# Antibody Fv designs against an Escherichia coli autotransporter

Target sequence: MATALYSPIALASTVEYGETVDGVVLEKDIQLVYGTANNTKINPGGEQHIKEFGVSSNTEIKGGYQYIEMNGTAEYSVLNDGYQIVQMGGAANQTTLNNGVLQVYGAANDPTIKGGRLIVEKDGITVLAAIEKGGLLEVKEGD

Starting Fv, numbered sequentially along its heavy (H:) and light (L:) chains: VH: EVQLQQSGPELVQPGASVKISCKTSGYPSDKYYIHWVKQSHGKSLEWIGGIYTANDKTSYKQSFKDKATLTVDKSSSTAYMELNSLTSEDSAVYYCATYSFDYWGQGTLVTVSA VL: DILLTQSPAILSVSPGERVSFSCRASQSVGHFLHWFQQRINGSPRLLIEYALVPLSGIPSRFSGSGSGTDFTLTINSVESEDIADYYCQQTKQWPLTFGSGTKLEIK

Computed backbone of the complex, before any changes:
Amino acid sequence: MATALYSPIALASTVEYGETVDGVVLEKDIQLVYGTANNTKINPGGEQHIKEFGVSSNTEIKGGYQYIEMNGTAEYSVLNDGYQIVQMGGAANQTTLNNGVLQVYGAANDPTIKGGRLIVEKDGITVLAAIEKGGLLEVKEGD
Amino acid sequence: EVQLQQSGPELVQPGASVKISCKTSGYPSDKYYIHWVKQSHGKSLEWIGGIYTANDKTSYKQSFKDKATLTVDKSSSTAYMELNSLTSEDSAVYYCATYSFDYWGQGTLVTVSA
Amino acid sequence: DILLTQSPAILSVSPGERVSFSCRASQSVGHFLHWFQQRINGSPRLLIEYALVPLSGIPSRFSGSGSGTDFTLTINSVESEDIADYYCQQTKQWPLTFGSGTKLEIK
Repeated sequence: MATALYSPIALASTVEYGETVDGVVLEKDIQLVYGTANNTKINPGGEQHIKEFGVSSNTEIKGGYQYIEMNGTAEYSVLNDGYQIVQMGGAANQTTLNNGVLQVYGAANDPTIKGGRLIVEKDGITVLAAIEKGGLLEVKEGD
Repeated sequence: EVQLQQSGPELVQPGASVKISCKTSGYPSDKYYIHWVKQSHGKSLEWIGGIYTANDKTSYKQSFKDKATLTVDKSSSTAYMELNSLTSEDSAVYYCATYSFDYWGQGTLVTVSA
Repeated sequence: DILLTQSPAILSVSPGERVSFSCRASQSVGHFLHWFQQRINGSPRLLIEYALVPLSGIPSRFSGSGSGTDFTLTINSVESEDIADYYCQQTKQWPLTFGSGTKLEIK
């Protein structure tokens, strides 16, 4: 009986340094971005991890997670549900938050908050946040 | 290729201080994060803290806040860890590593002699 | 702090055998669990990121699985060069923590 001989089923991919990918849809899988990822869609169960010096552009978050690590950058993300987590030293530029949670330990520059929650953690920074009717800003510990 | 080069072994007396260096080369940016990790003989790895070169912001495990001081010299791309008030419990190999832990220095042995 | 418990402390296997390393977290770390190899006199080497993703250049015999609190590193056919200590590490929350390690021996 040959059971446990198969590798666990896990869907994961890496965008290597200098590589560019476009239009990936993440469903119950993980994308690591050391290079550039354009137009990624993150459905529930999907995870995009933007690594050091990695860049994502025009990512749509539809119930999963986008993590922006040290020196990683997300440009023009649209958060419709789920989470955008900006770690220390990471940057989210021009995110539109329609619903879900934008949680900031690093920097969120020029976000537009139309709904959902923007949470600025201790030492997190947001610059030129535009808060529209329906958005909620929460700032932890007064920085 | 990213490389982290640490300073050589240190033999020091109890109560003294030691300053370990970690020179980074091959990074595509002058903005990077360096972790520091302790490994005592026969024991596991213990995270000490780290420093981000862009703003000199440090993070420390609570048990190391009064023991270790992390700094960086951006002009030489060198991170430093200073350990103060050394005791025999500080004898270990100390590593520096990049933010994602995908590159490690070769380690620096610190021996605190009686 | 998140405690990572690795078991067993020592695994002793023959060349070509399949081996599995266990890491259990004291609370959920999601996929923020990473595996390291450390050969004698060497620096730690990152093998698997986020429980599942081997680094570029890691031999295909290495794989990782799990999420939450229970994680497994597997070598599907052990080679002599795999003699090392293996550590798990969590990065879900500060302070970052490592497991106590599992030593792989080849008999």

None of these binders has been made or assayed, and all structures and binding effects are computed predictions.

## The heavy-chain loops and light-chain CDR1

The H:p.Tyr99Glu candidate is predicted to bind less tightly than the starting design. The CDR-H3 tyrosine rests against target Glu69 and Met70. Glutamate gives up that packing and brings a negative charge near target Glu52 and Glu69, which probably repel it.

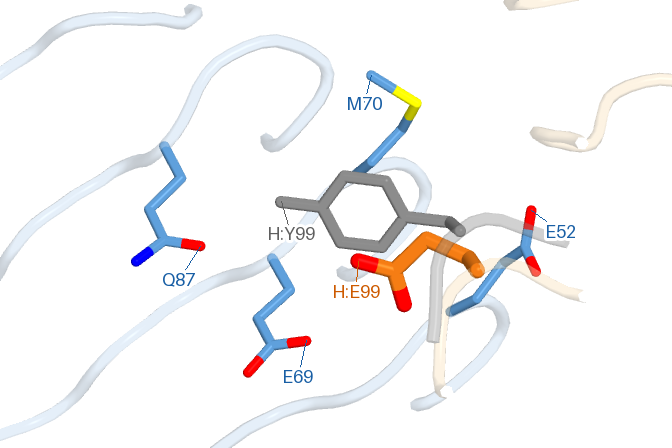
H:p.Tyr99Glu near target Glu52, Glu69 and Met70, with the old side chain gray, the new one orange and target residues blue. Each close-up shows one of several predicted models, with close polar atoms joined by dashes; the text follows the consensus of the predictions, so the two can differ.

Predicted affinity after H:p.Tyr32Phe/L:p.Phe32Tyr is sharply reduced. Originally, H:Tyr32 only grazes target Glu52 and Asn71, while L:Phe32 lies against target His49 and Tyr67. With one hydroxyl removed and another added, the complex cannot be modelled reliably, and neither change can be singled out.

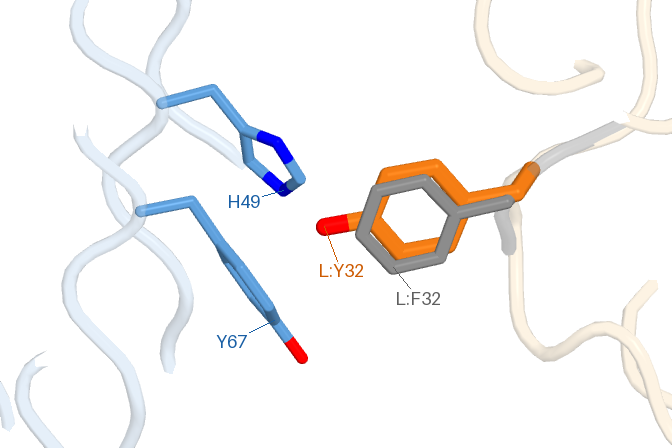
L:p.Phe32Tyr beside target His49 and Tyr67.

The H:p.Tyr27Trp/L:p.Phe32Gln candidate loses affinity in the model. In CDR-H1, tryptophan keeps the tyrosine's packing against target Glu52 and Phe53 but not its hydrogen bond to Glu52. In CDR-L1, glutamine leaves target His49 and only brushes Tyr67. Either loss could outweigh a new hydrogen bond from H:Tyr99 to target Gln87.

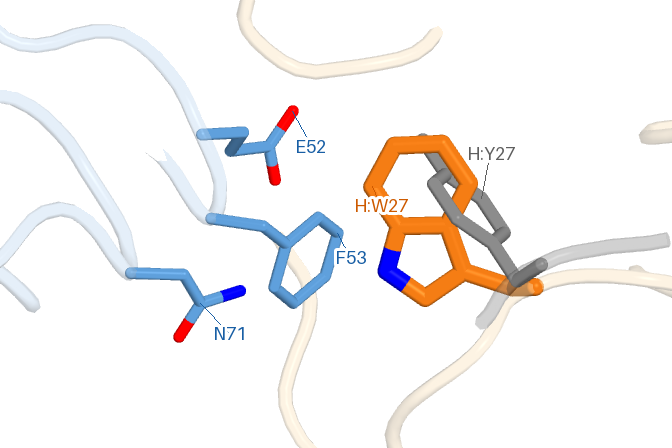
H:p.Tyr27Trp beside target Glu52, Phe53 and Asn71.

For H:p.Tyr52Asn/H:p.Asp102Asn, the computed binding outlook is positive, and this becomes the best design so far. In CDR-H2, the smaller H:Asn52 lets go of target Gly89 but still contacts Met70 and hydrogen-bonds to Asn71. In CDR-H3, H:Asn102 lightly touches target Tyr17 and Tyr34, where aspartate had no lasting contact.

CDR-H1 also resettles. H:Tyr32 meets target Phe53 and the H:Tyr33 backbone bonds to target Glu52, while H:Tyr27 releases Glu52 and the H:Lys31 backbone loses its bond to target Asn71. Either change could be responsible, and both carry forward.

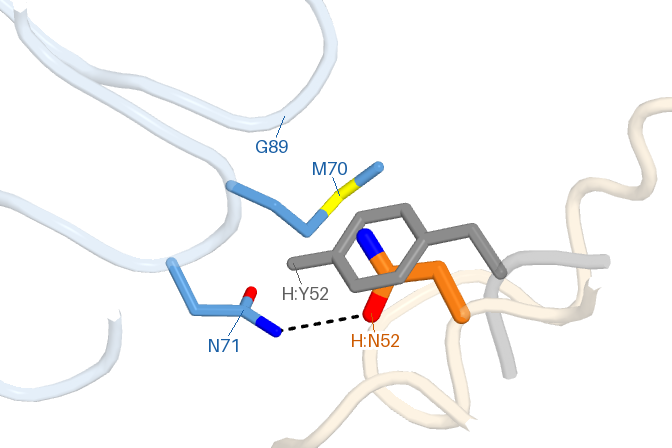
H:p.Tyr52Asn beside target Met70, Asn71 and Gly89.

If L:p.His31Asp is made, binding is expected to be poorer than for the best design so far. This CDR-L1 histidine touches target Ile30 and hydrogen-bonds to Glu47. Aspartate replaces both interactions with a likely repulsion from Glu47, although H:Tyr27 regains its bond to target Glu52.

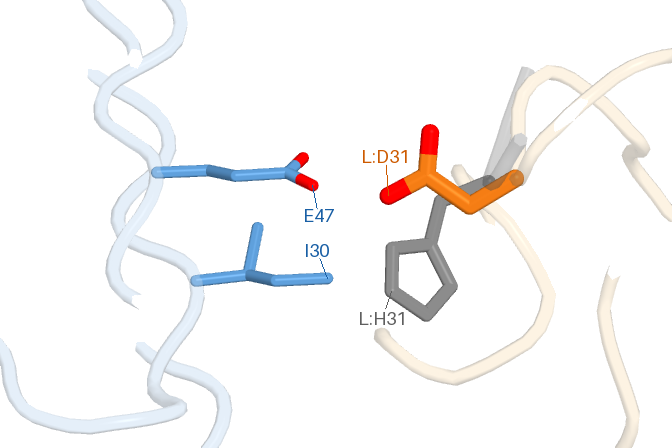
L:p.His31Asp beside target Ile30 and Glu47.

## CDR-H1 and CDR-H2 around target Phe53 and Met70

The complex with H:p.Tyr32Arg is predicted to be weaker. Arginine lies against target Phe53 as tyrosine did, and H:Pro28 gains contact with target Tyr17, so the contacts do not explain the decline.

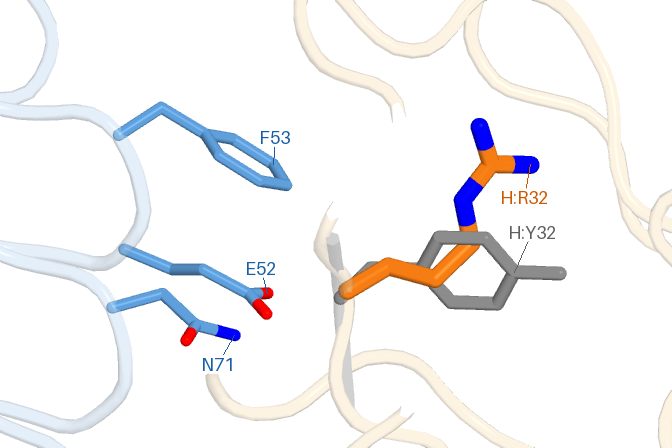
H:p.Tyr32Arg near target Glu52, Phe53 and Asn71.

Modelled affinity after H:p.Tyr33Asn falls steeply. The tyrosine packs against target Met70 while its backbone bonds to Glu52. Asparagine yields no dependable binding arrangement, perhaps because a short polar side chain cannot cover the methionine.

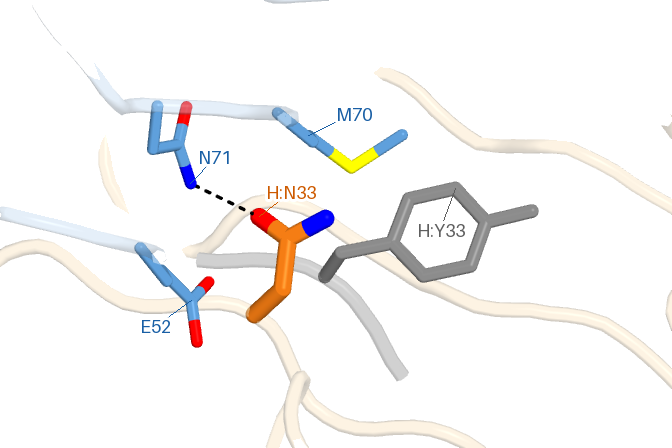
H:p.Tyr33Asn near target Glu52, Met70 and Asn71.

The H:p.Pro28Ala/H:p.Asn52Lys candidate loses much of its predicted affinity, and its placement on the target is uncertain. The changes remove a rigid proline that contacts target Phe53 and put a long, charged side chain where asparagine meets target Met70 and Asn71. Either could be disruptive.

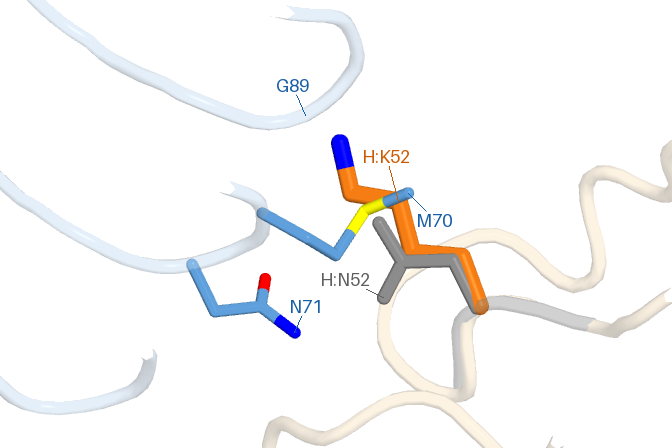
H:p.Asn52Lys, laid onto the earlier design's pose, near target Met70, Asn71 and Gly89.

The computed outlook for H:p.Tyr33Ser is strongly negative, again without a trustworthy model of the complex. Serine could in principle keep the backbone bond to target Glu52, but it has little surface to offer Met70. Like asparagine, it suggests that this position needs bulk.

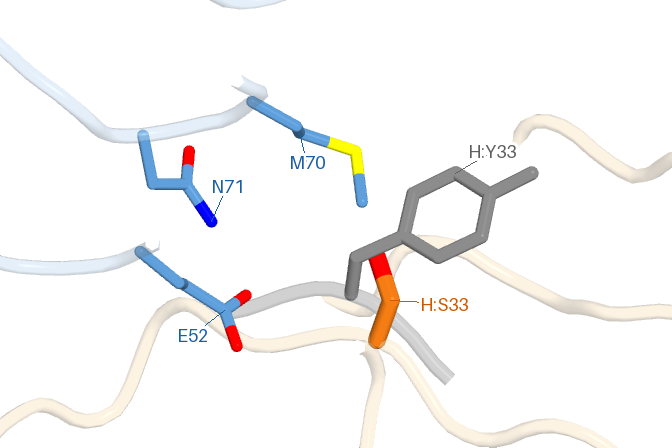
H:p.Tyr33Ser near target Glu52, Met70 and Asn71.

## Light-chain contacts along the target's strands

With L:p.Phe32Trp, binding is expected to be comparable, and phenylalanine stays. The larger ring rests on the same target residues, His49 and Tyr67. It appears to fit without net benefit, as H:Tyr99 loses contact with target Glu69 and L:His31 loses its bond to target Glu47.

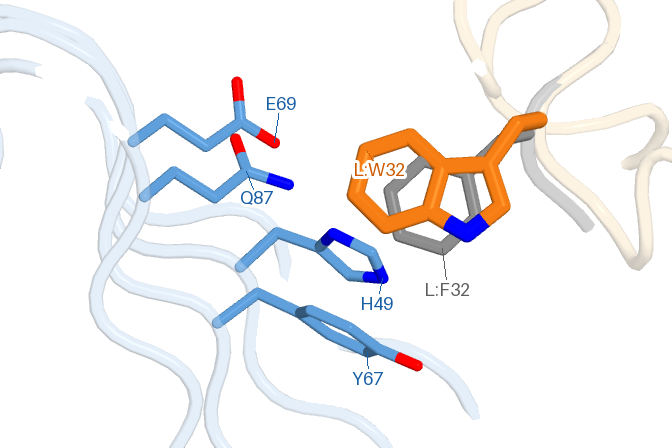
L:p.Phe32Trp near target His49, Tyr67, Glu69 and Gln87.

The L:p.Glu49Asp/L:p.Leu52Val candidate is predicted to bind less tightly. At framework position 49, the shorter acid keeps its contact with target Leu32 and salt bridge to Lys51 but loses the hydrogen bond to Tyr34. In CDR-L2, valine skims target Ala10 and Ile30 much as leucine did, and also Ala12.

The heavy chain slips back toward its starting contacts, and H:Asn52 loses its bond to target Asn71. The acid's shorter reach is a plausible cause, but the pairing leaves that open.

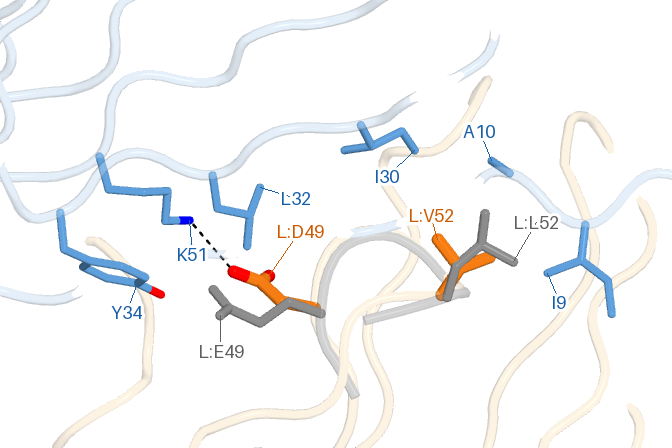
L:p.Glu49Asp/L:p.Leu52Val near target Ala10, Ile30, Leu32, Tyr34 and Lys51.

## CDR-H1 against the target's loops

Predicted affinity after H:p.Tyr27Leu improves, making this the best design so far. The tyrosine's bond to target Glu52 is already absent from the parent design, and leucine preserves the remaining contact with Phe53. A compact nonpolar side chain may fit that ring better. H:Pro28 also reaches target Tyr17, though it did so in the H:p.Tyr32Arg candidate without an overall gain.

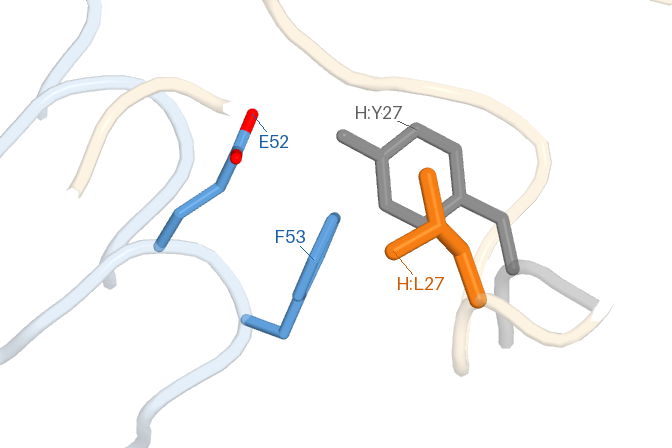
H:p.Tyr27Leu beside target Glu52 and Phe53.

The H:p.Leu27Arg candidate loses affinity in the model. Arginine leaves target Phe53 and finds no stable partner, which supports a preference for nonpolar packing here. A new contact between L:Trp94 and target Met88 does not make up the difference.

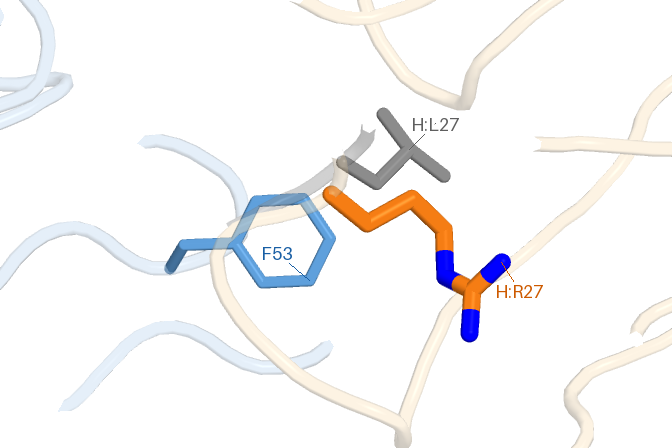
H:p.Leu27Arg near target Phe53.

For H:p.Tyr33Met, the predicted outlook is negative. Methionine keeps the backbone bond to target Glu52 and the packing against Met70, and H:Tyr99 gains a hydrogen bond to target Glu69. However, H:Leu27 parts from target Phe53 and L:Glu49 loses its salt bridge to target Lys51. Nonpolar bulk seems to replace tyrosine only in part, perhaps because the rigid ring helps position the loop.

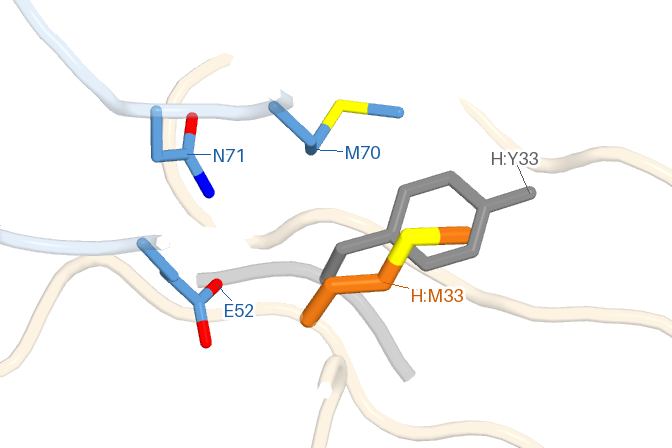
H:p.Tyr33Met near target Glu52, Met70 and Asn71.

## The surface around target Glu16, Tyr17 and Tyr34

If L:p.Leu55Arg is made, binding is expected to be better, and this candidate becomes the best design so far. The CDR-L2 leucine has no persistent target contact, whereas the long, positive arginine forms a salt bridge with target Glu16. Neighbouring L:Ser56 hydrogen-bonds to the same glutamate. Extending the interface here apparently outweighs the loss of the bridge between L:Glu49 and target Lys51.

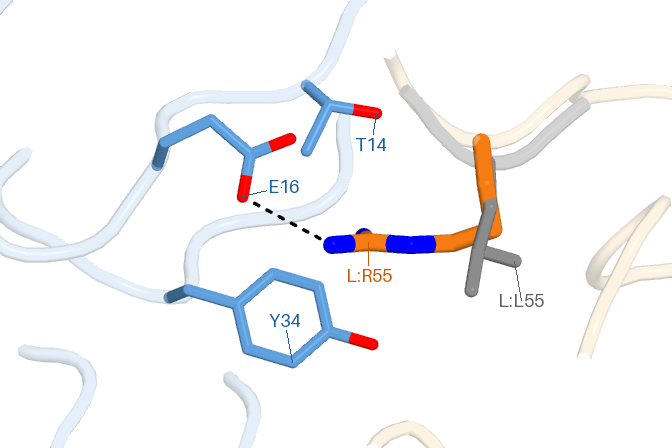
L:p.Leu55Arg near target Thr14, Glu16 and Tyr34.

The complex with the reversion H:p.Asn102Asp is predicted to be about as tight, so asparagine stays. By now it hydrogen-bonds to target Tyr17, while aspartate only brushes Tyr34. L:Arg55 and L:Ser56 both release target Glu16, and the arginine bonds to target Tyr34 instead, which may compensate. The result hints that H:p.Tyr52Asn drove the earlier paired gain, although the background has since changed.

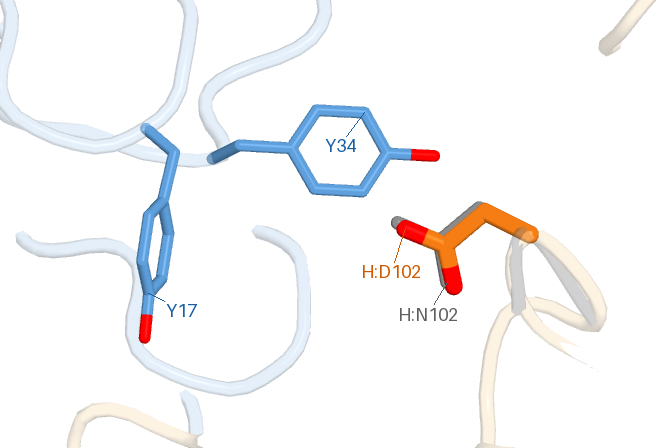
H:p.Asn102Asp near target Tyr17 and Tyr34.

Computed affinity after L:p.Glu49Phe is greatly reduced. Phenylalanine still contacts target Leu32 but loses both the packing and the hydrogen bond with Tyr34. H:Ser100 also leaves Tyr34, L:Tyr50 stops packing against target Lys51, and L:Arg55 loses its bridge to target Glu16. A bulky ring with no hydrogen-bonding group probably unsettles this whole polar network.

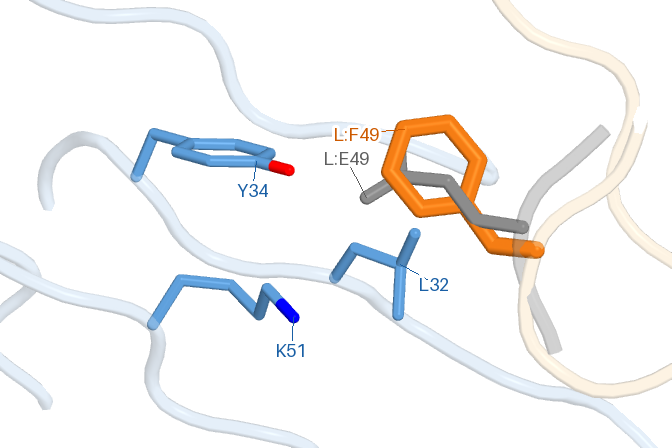
L:p.Glu49Phe beside target Leu32, Tyr34 and Lys51.

## The overall design and what the target favors

The best design overall carries H:p.Tyr27Leu/H:p.Tyr52Asn/H:p.Asp102Asn/L:p.Leu55Arg. Its interface is modelled with confidence, and it is predicted to bind far better than the starting Fv.

Final sequence: VH: EVQLQQSGPELVQPGASVKISCKTSGLPSDKYYIHWVKQSHGKSLEWIGGINTANDKTSYKQSFKDKATLTVDKSSSTAYMELNSLTSEDSAVYYCATYSFNYWGQGTLVTVSA VL: DILLTQSPAILSVSPGERVSFSCRASQSVGHFLHWFQQRINGSPRLLIEYALVPRSGIPSRFSGSGSGTDFTLTINSVESEDIADYYCQQTKQWPLTFGSGTKLEIK

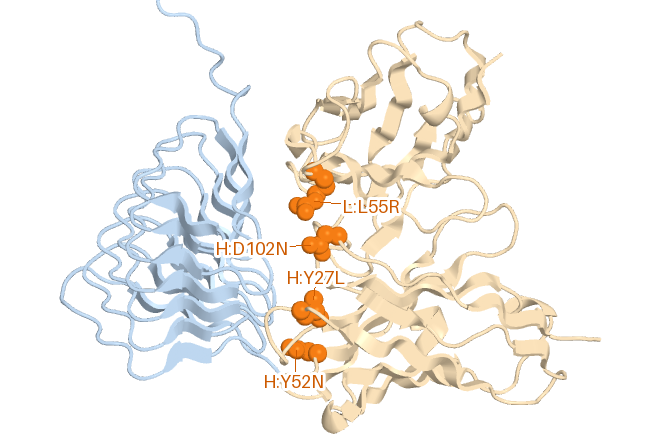
The whole final complex, with the target pale blue, the binder pale orange and side chains that differ from the start as orange spheres.

On the heavy chain, the predictions favor nonpolar cover for target Phe53, with leucine at H:27 supported by H:Pro28 and H:Tyr32. Around target Met70, they favor tyrosines at H:33 and H:99, with H:Asn52 bonding to target Asn71. Position H:102 accepts either asparagine or aspartate.

On the light chain, they favor histidine at L:31 facing target Glu47, and phenylalanine or tryptophan at L:32 against target His49 and Tyr67. Glutamate at L:49 reaches target Tyr34, and arginine at L:55 extends the interface to target Glu16. L:Tyr50, which is never varied, hydrogen-bonds to target Lys51 and Glu69.

The predictions disfavor acids at H:99 and L:31, where target glutamates lie close. Positive charge is no general remedy, since arginine fares worse at H:27 and H:32 beside target Phe53. The largest predicted losses from single changes come from small polar residues at H:33 and phenylalanine at L:49.